Designing a minibinder against polyketide synthase Pks2

The target is polyketide synthase Pks2 from Actinomycetes; the sequence used here may represent just one domain.

Target sequence: MFSSSNGSGTSKFRVELNELPRDEWPARLRQLVAEQVSLILRRTVDPDRPLPEYGLDSLGALELRTRIETETGIRLAPKNVSATVRGLADHLYEQLAPDDAPAAALSSQ

The binder is a helical miniprotein of 85 residues.

Starting design: PSREELRRLIRELRRLAERGSPKEFYRALREYARRSGEEEVYRSYEGLPPRAVIRILEGEVEFEDQPEAWLEILREIREIVRRAQ

The two are predicted to dock like this:
């Protein structure tokens, strides 16, 4: 979760996301997650296959959480990281649903 | 699970690791995971050396709002794992 107080915390990814129509957000989030997974596993993965089947171990899952949190500013519980690319992206979208999308409030400045 | 509960677990796990009691170490970890409803997450740590598990948990307490600091900690954790092999 990011805060709008004192003028910091808006990531480059969040700026890019806010420039997209809302119905394109799920696909963009899947792309972000897939990109971070590719950096760790050095391969492209099926978005519906569990990441441990590709050899993602406990340290890799922690690294993935860290990279996603850094890119998005959204806090992830450890239990939310070991699923699939699609599942993780869907979780991120749920955190950013229209009523919880603070970037819209920031763009009104 | 509160940060204070996690700090108490870390102190207990440090004591168990220093005494060389790995069965007791992982038992304490499992009991905490059961009480906190996070068994799947903490079960994934059972393959790691005790010092690596401790360092992960310390990071959870120390860097809740600083995800970039985690990249340096992950390098440290990987070194702990490498040395234990």

The site is mostly helical. It comprises target S58, L59, G60, L62, E63, R65, T66, R67, E69, T70, P78 and K79, plus R75 in a loop. All structures and binding effects described here are computed, not measured. Every replacement is in the binder, and each mutant is made from, and compared with, the best design so far.

1. Q: Would E to N at position 64, with W to I at position 70, be a step backward for this binder? A: Yes, predicted binding worsens. In the starting design, loop residue E64 rests against target R75 and forms a backbone hydrogen bond with it, while W70 in helix 5 covers target L62 and T66. The mutant has no reliable pose, and neither replacement can be blamed alone.

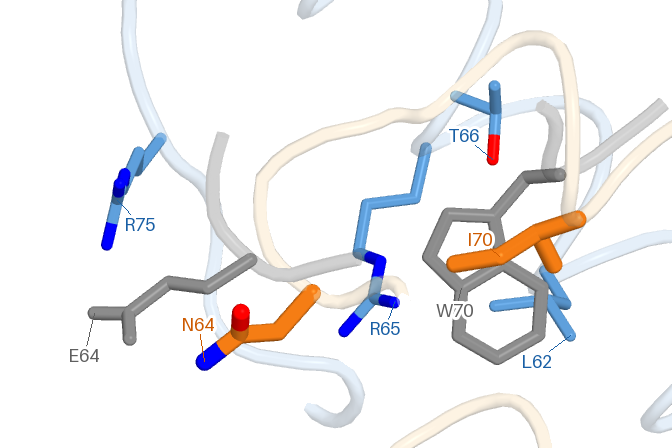
E to N at position 64 and W to I at position 70, old side chains gray and new ones orange, with target L62, R65, T66 and R75 in blue. In every panel, a dashed line is a polar contact in that particular model; the text counts only contacts that most of the models share.

2. Q: How would I to M at position 77 change the binder's engagement with the target? A: It weakens modelled engagement. I77 in helix 5 lies against target L59. Methionine is also hydrophobic, so the stiffer, branched shape of isoleucine may matter, although the mutant's placement is too uncertain to tell.

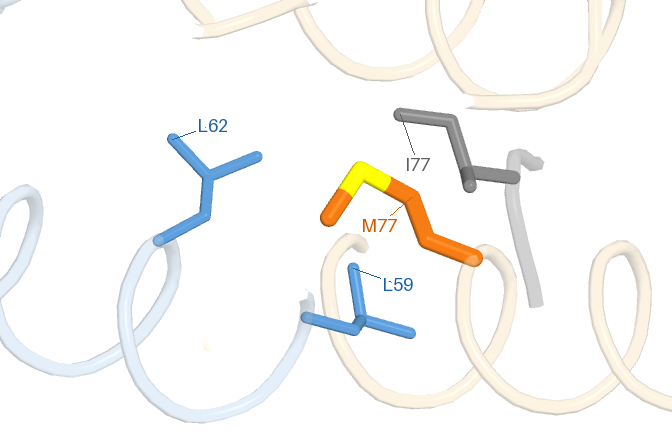
I to M at position 77, with target L59 and L62.

3. Q: Would L to W at position 48, with P to N at position 67, make the binder better? A: Probably not; it looks worse. Loop residue L48 meets target L59, and P67 in helix 5 meets target E69. Tryptophan may be too bulky, or proline's rigidity may be missed, but no dependable pose emerges to settle this.

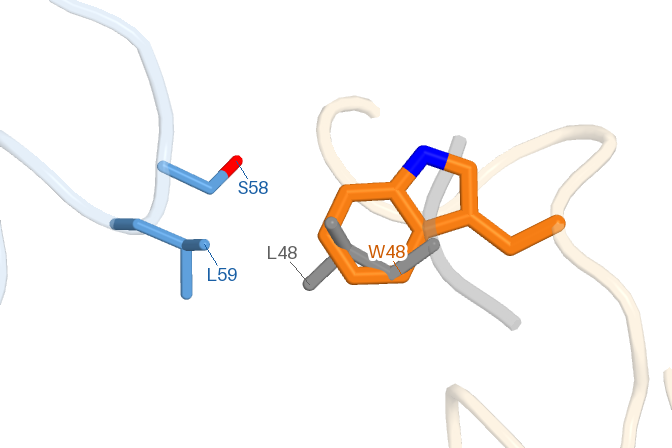
L to W at position 48, laid onto the earlier design's pose, with target S58 and L59.

4. Q: Does E to D at position 60, with P to S at position 67, reduce how well the binder holds onto the target? A: Yes, the predicted hold is reduced. E60 in helix 4 forms a salt bridge with target R65, which the shorter aspartate might struggle to reach. The contact between P67 and target E69 is also at stake, and the mutant's own contacts are uncertain.

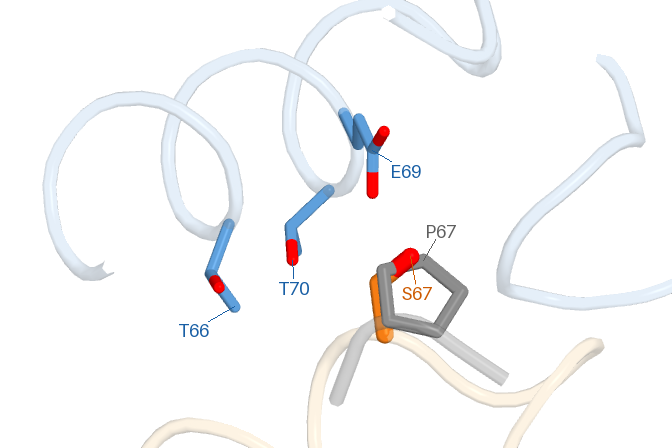
P to S at position 67, with target T66, E69 and T70.

5. Q: What effect does I to V at position 73 have on how well the binder recognises the target? A: Predicted recognition is essentially the same. Neither side chain makes steady target contact from this spot in helix 5, which may be why trimming a carbon matters little. The replacement is not kept.

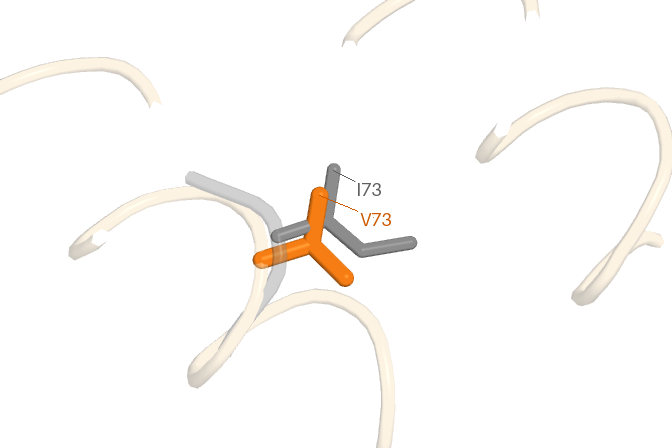
I to V at position 73, with no target residue close enough to draw.

6. Q: Would E to P at position 64, with I to P at position 73, be a step backward? A: Yes, computed binding worsens, and the binder cannot be placed reliably. Proline restricts the backbone and lacks an amide hydrogen. It could disturb the loop where E64 meets target R75, distort helix 5 at position 73, or both.

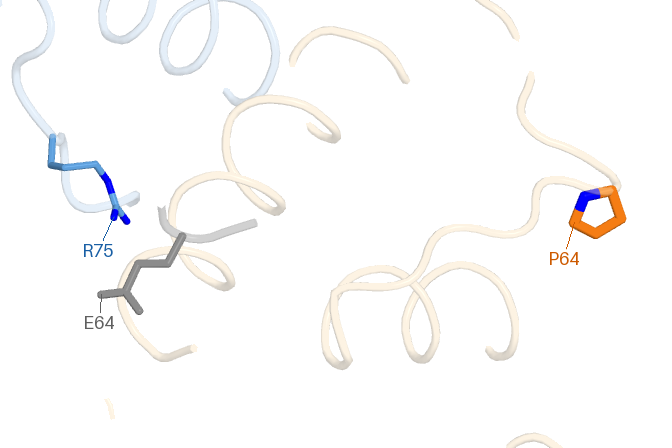
E to P at position 64, laid onto the earlier design's pose, with target R75.

7. Q: How would W to R at position 70 change engagement with the target? A: It greatly strengthens predicted engagement, and this mutant becomes the best design so far. W70 lies against target L62 and T66; R70 instead forms a salt bridge with target E69. That pairing appears to outweigh both the lost aromatic packing and the nearby positive charge of target R65.

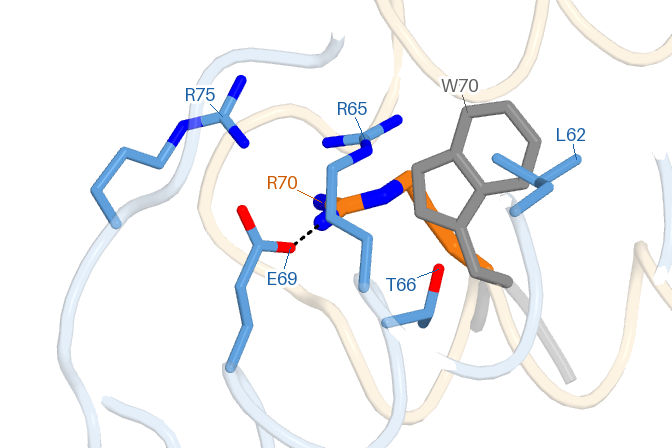
W to R at position 70, with target L62, R65, T66, E69 and R75.

8. Q: Would E to D at position 64 make the binder better? A: Probably not; it looks worse. In the design carrying R70, E64 both rests against target R75 and forms a salt bridge with it. Aspartate keeps the bridge but loses the packing, suggesting that glutamate's extra length is useful beyond its charge.

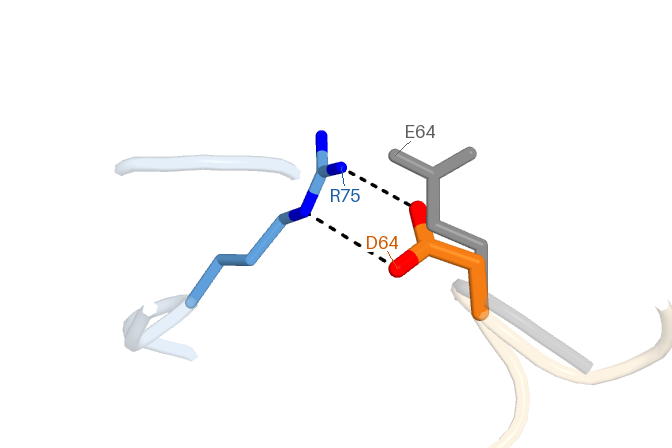
E to D at position 64, with target R75.

9. Q: Does Y to F at position 32 loosen the binder's hold? A: No, the modelled hold is about the same. The replacement removes a hydroxyl group in helix 2, where neither ring has a lasting contact with the target. This mutant is set aside.

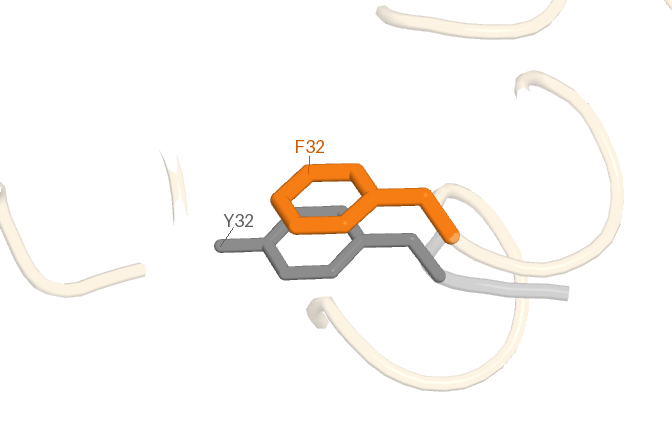
Y to F at position 32, with no target residue near enough to show.

10. Q: How does P to Q at position 67, with L to T at position 71, affect recognition? A: Predicted recognition suffers badly. P67 sits against target E69 and T70, and L71 against target T66 and R67. Two polar replacements may undo this packing along helix 5, but the mutant has no trustworthy pose and their effects cannot be separated.

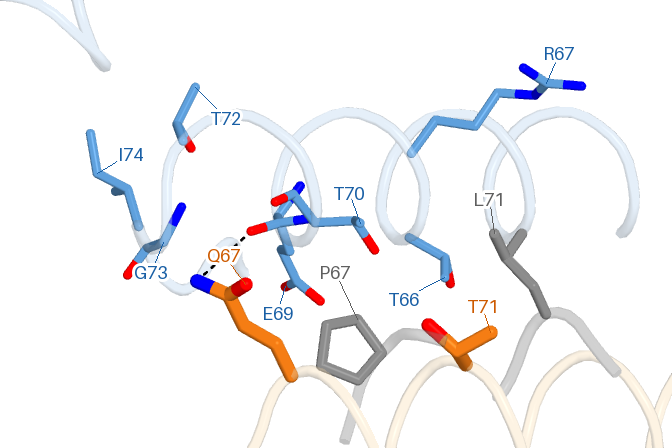
P to Q at position 67 and L to T at position 71, with target residues including T66, R67, E69 and T70.

11. Q: Would G to S at position 47 be a step backward? A: No, the prediction is more like standing still. This loop position makes no steady target contact with either residue. The loop seems to tolerate a small side chain, but glycine stays.

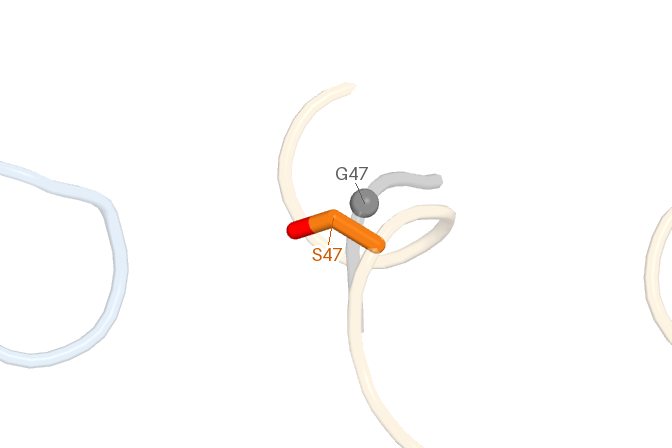
G to S at position 47, with no target residue within drawing range.

12. Q: How would Y to F at position 32, with G to S at position 59, change engagement? A: It strengthens computed engagement, and both replacements join R70 in the best design so far. Neither position touches the target steadily, before or after, so contacts do not explain the gain. Since F32 alone changes little in mutant 9, the benefit may come from S59 in helix 4 or from the combination.

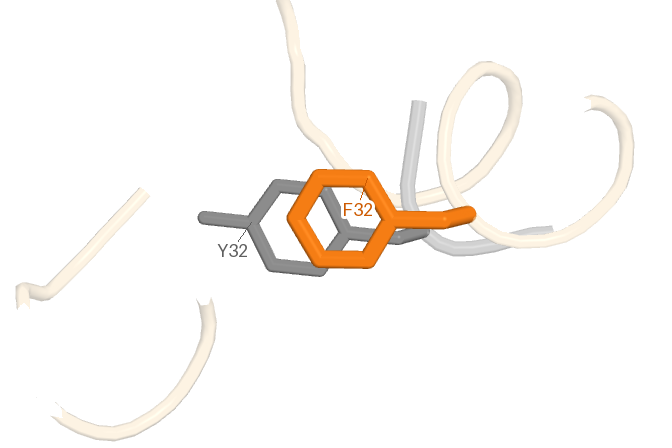
Y to F at position 32, with no target residue close enough to appear.

13. Q: Would V to D at position 41 make the binder better? A: Probably not; it looks unchanged. V41 in helix 3 touches target P78 and K79, whereas aspartate touches only the proline. Salt bridges from binder E60 to target R65, and from binder E64 and D65 to target R75, also disappear. The contacts do not explain why these losses cost so little. Valine stays.

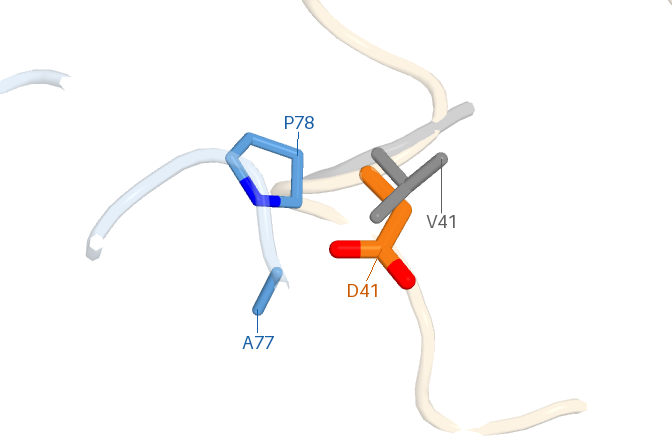
V to D at position 41, the old binder laid onto the new pose, with target A77 and P78.

14. Q: Does R to E at position 70, with E to R at position 72, reduce the binder's hold? A: Yes, the predicted hold falls sharply, leaving no reliable pose. Glutamate at position 70 would face target E69 with a like charge where arginine makes a salt bridge. Repulsion is a plausible cause, though the reversal at position 72 may contribute even if E72 has no steady target contact.

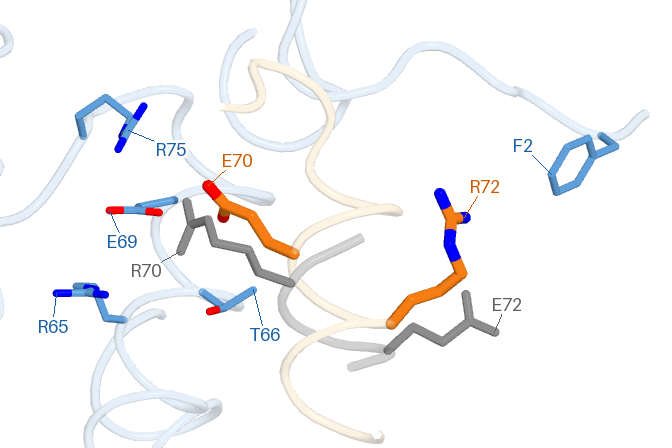
R to E at position 70 and E to R at position 72, with target F2, R65, T66, E69 and R75.

15. Q: What does R to N at position 70 do to recognition? A: Modelled recognition suffers greatly. The short, neutral asparagine only grazes target T66 and E69, and the salt bridge is gone. The binder shifts: its E38 now pairs with target K79 and its E60 meets target P78, but its I56, D65 and P67 lose their contacts with target L62, R75 and E69, respectively. Arginine's reach and charge thus appear to help position the wider interface.

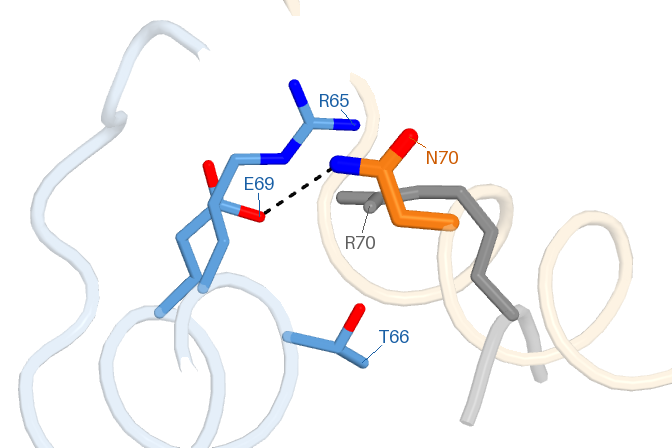
R to N at position 70, with target R65, T66 and E69.

16. Q: Would I to K at position 56, with E to H at position 68, be a step backward? A: Yes, predicted binding is far worse. I56 in helix 4 lies against target L62, and E68 in helix 5 against target T70. A charged lysine may suit the leucine surface poorly, but with two replacements and an uncertain pose, the cause remains open.

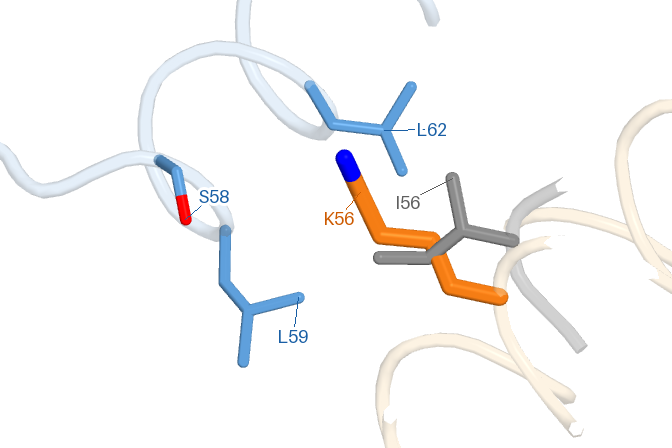
I to K at position 56, with target S58, L59 and L62.

17. Q: How would A to L at position 69 change engagement? A: It leaves predicted engagement about the same. Neither residue makes steady target contact from this place in helix 5. Binder D65 loses its salt bridge with target R75, at little apparent cost, as in mutant 13. Alanine stays.

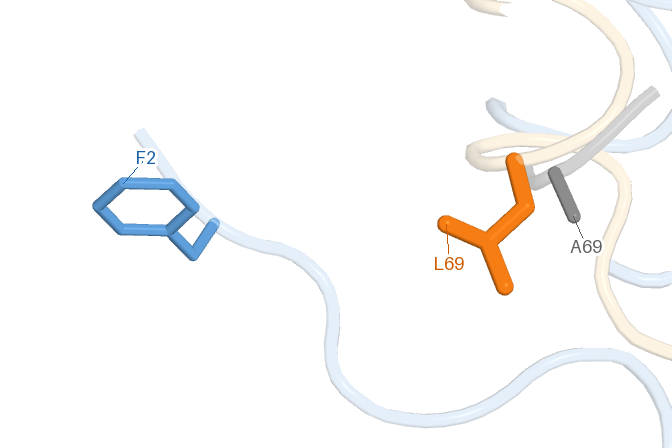
A to L at position 69, with target F2.

18. Q: Would L to P at position 48 make the binder better? A: Probably not; it looks far worse. L48 offers a hydrophobic partner to target L59. Proline has less reach and could reshape the loop, though the mutant cannot be positioned well enough to confirm either explanation.

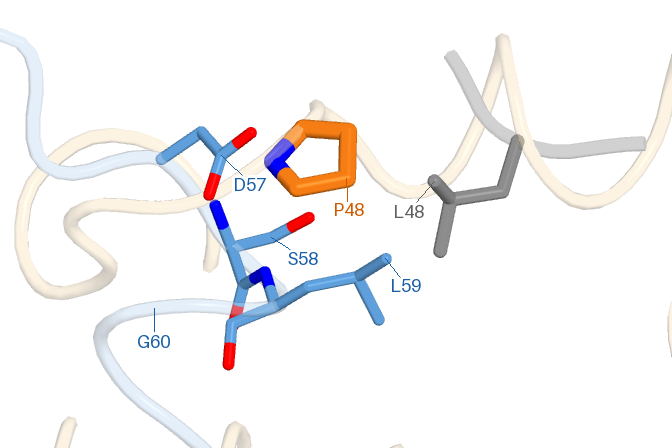
L to P at position 48, laid onto the earlier design's pose, with target D57, S58, L59 and G60.

19. Q: Does P to R at position 67, with R to W at position 75, reduce the binder's hold? A: Yes, the computed hold is greatly reduced, and no clear pose remains. The compact P67 fits against target E69 and T70, where a long arginine may not. Binder R75 has no steady target contact, but its replacement could share the blame.

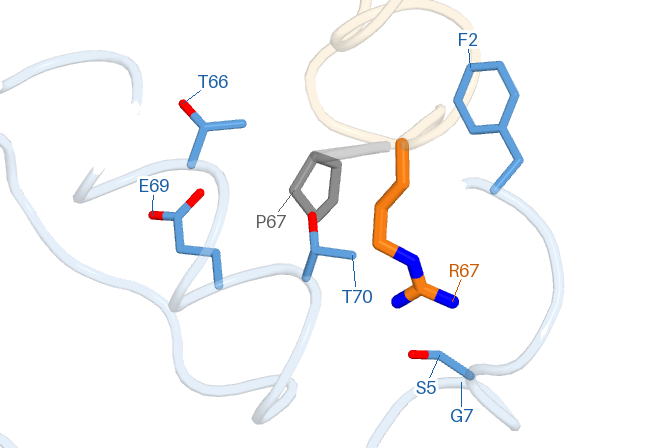
P to R at position 67, laid onto the earlier design's pose, with target residues including T66, E69 and T70.

The best design overall is mutant 12, carrying Y to F at position 32, G to S at position 59 and W to R at position 70. It is predicted to bind far better than the starting design, and its interface is modelled with confidence.

Final design: PSREELRRLIRELRRLAERGSPKEFYRALREFARRSGEEEVYRSYEGLPPRAVIRILESEVEFEDQPEARLEILREIREIVRRAQ

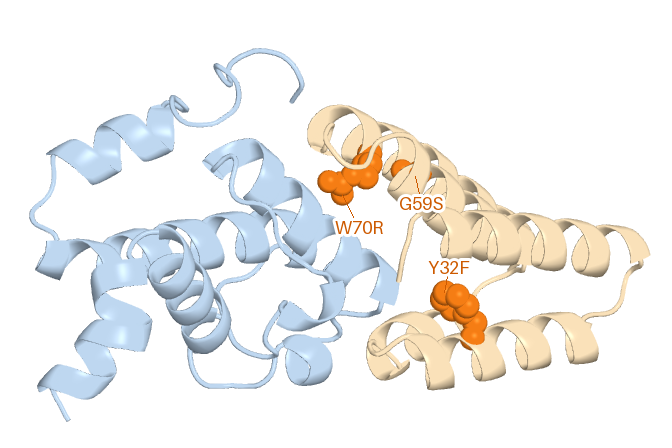
The whole final complex, target pale blue and binder pale orange, with side chains that differ from the start as orange spheres.

What does this target want from a binder? Most clearly, the predictions favor a long, positive side chain at binder position 70, where arginine reaches target E69. Tryptophan and asparagine both fare far worse there. They also favor keeping the hydrophobic face: binder L48, I77 and V81 against target L59, binder I56 and L74 against target L62, and binder L71 against target T66 and R67. Single replacements support leucine at position 48 and isoleucine at position 77. Binder P67 also looks worth keeping, although it is only ever replaced alongside another residue.

Around this face, the preferred model pairs binder E60 with target R65, binder E64 and D65 with target R75, and binder R78 with target E63, while binder S44 makes a backbone hydrogen bond with target S58. Glutamate is favored over aspartate at position 64, yet the salt bridges to target R65 and R75 can lapse at little predicted cost. Away from the interface, F32 and S59 are favored as a pair, while the single replacements at binder positions 47, 69 and 73 offer no gain. Above all, the predictions argue against giving up arginine at position 70, putting proline at position 48, or disturbing the packing along helix 5.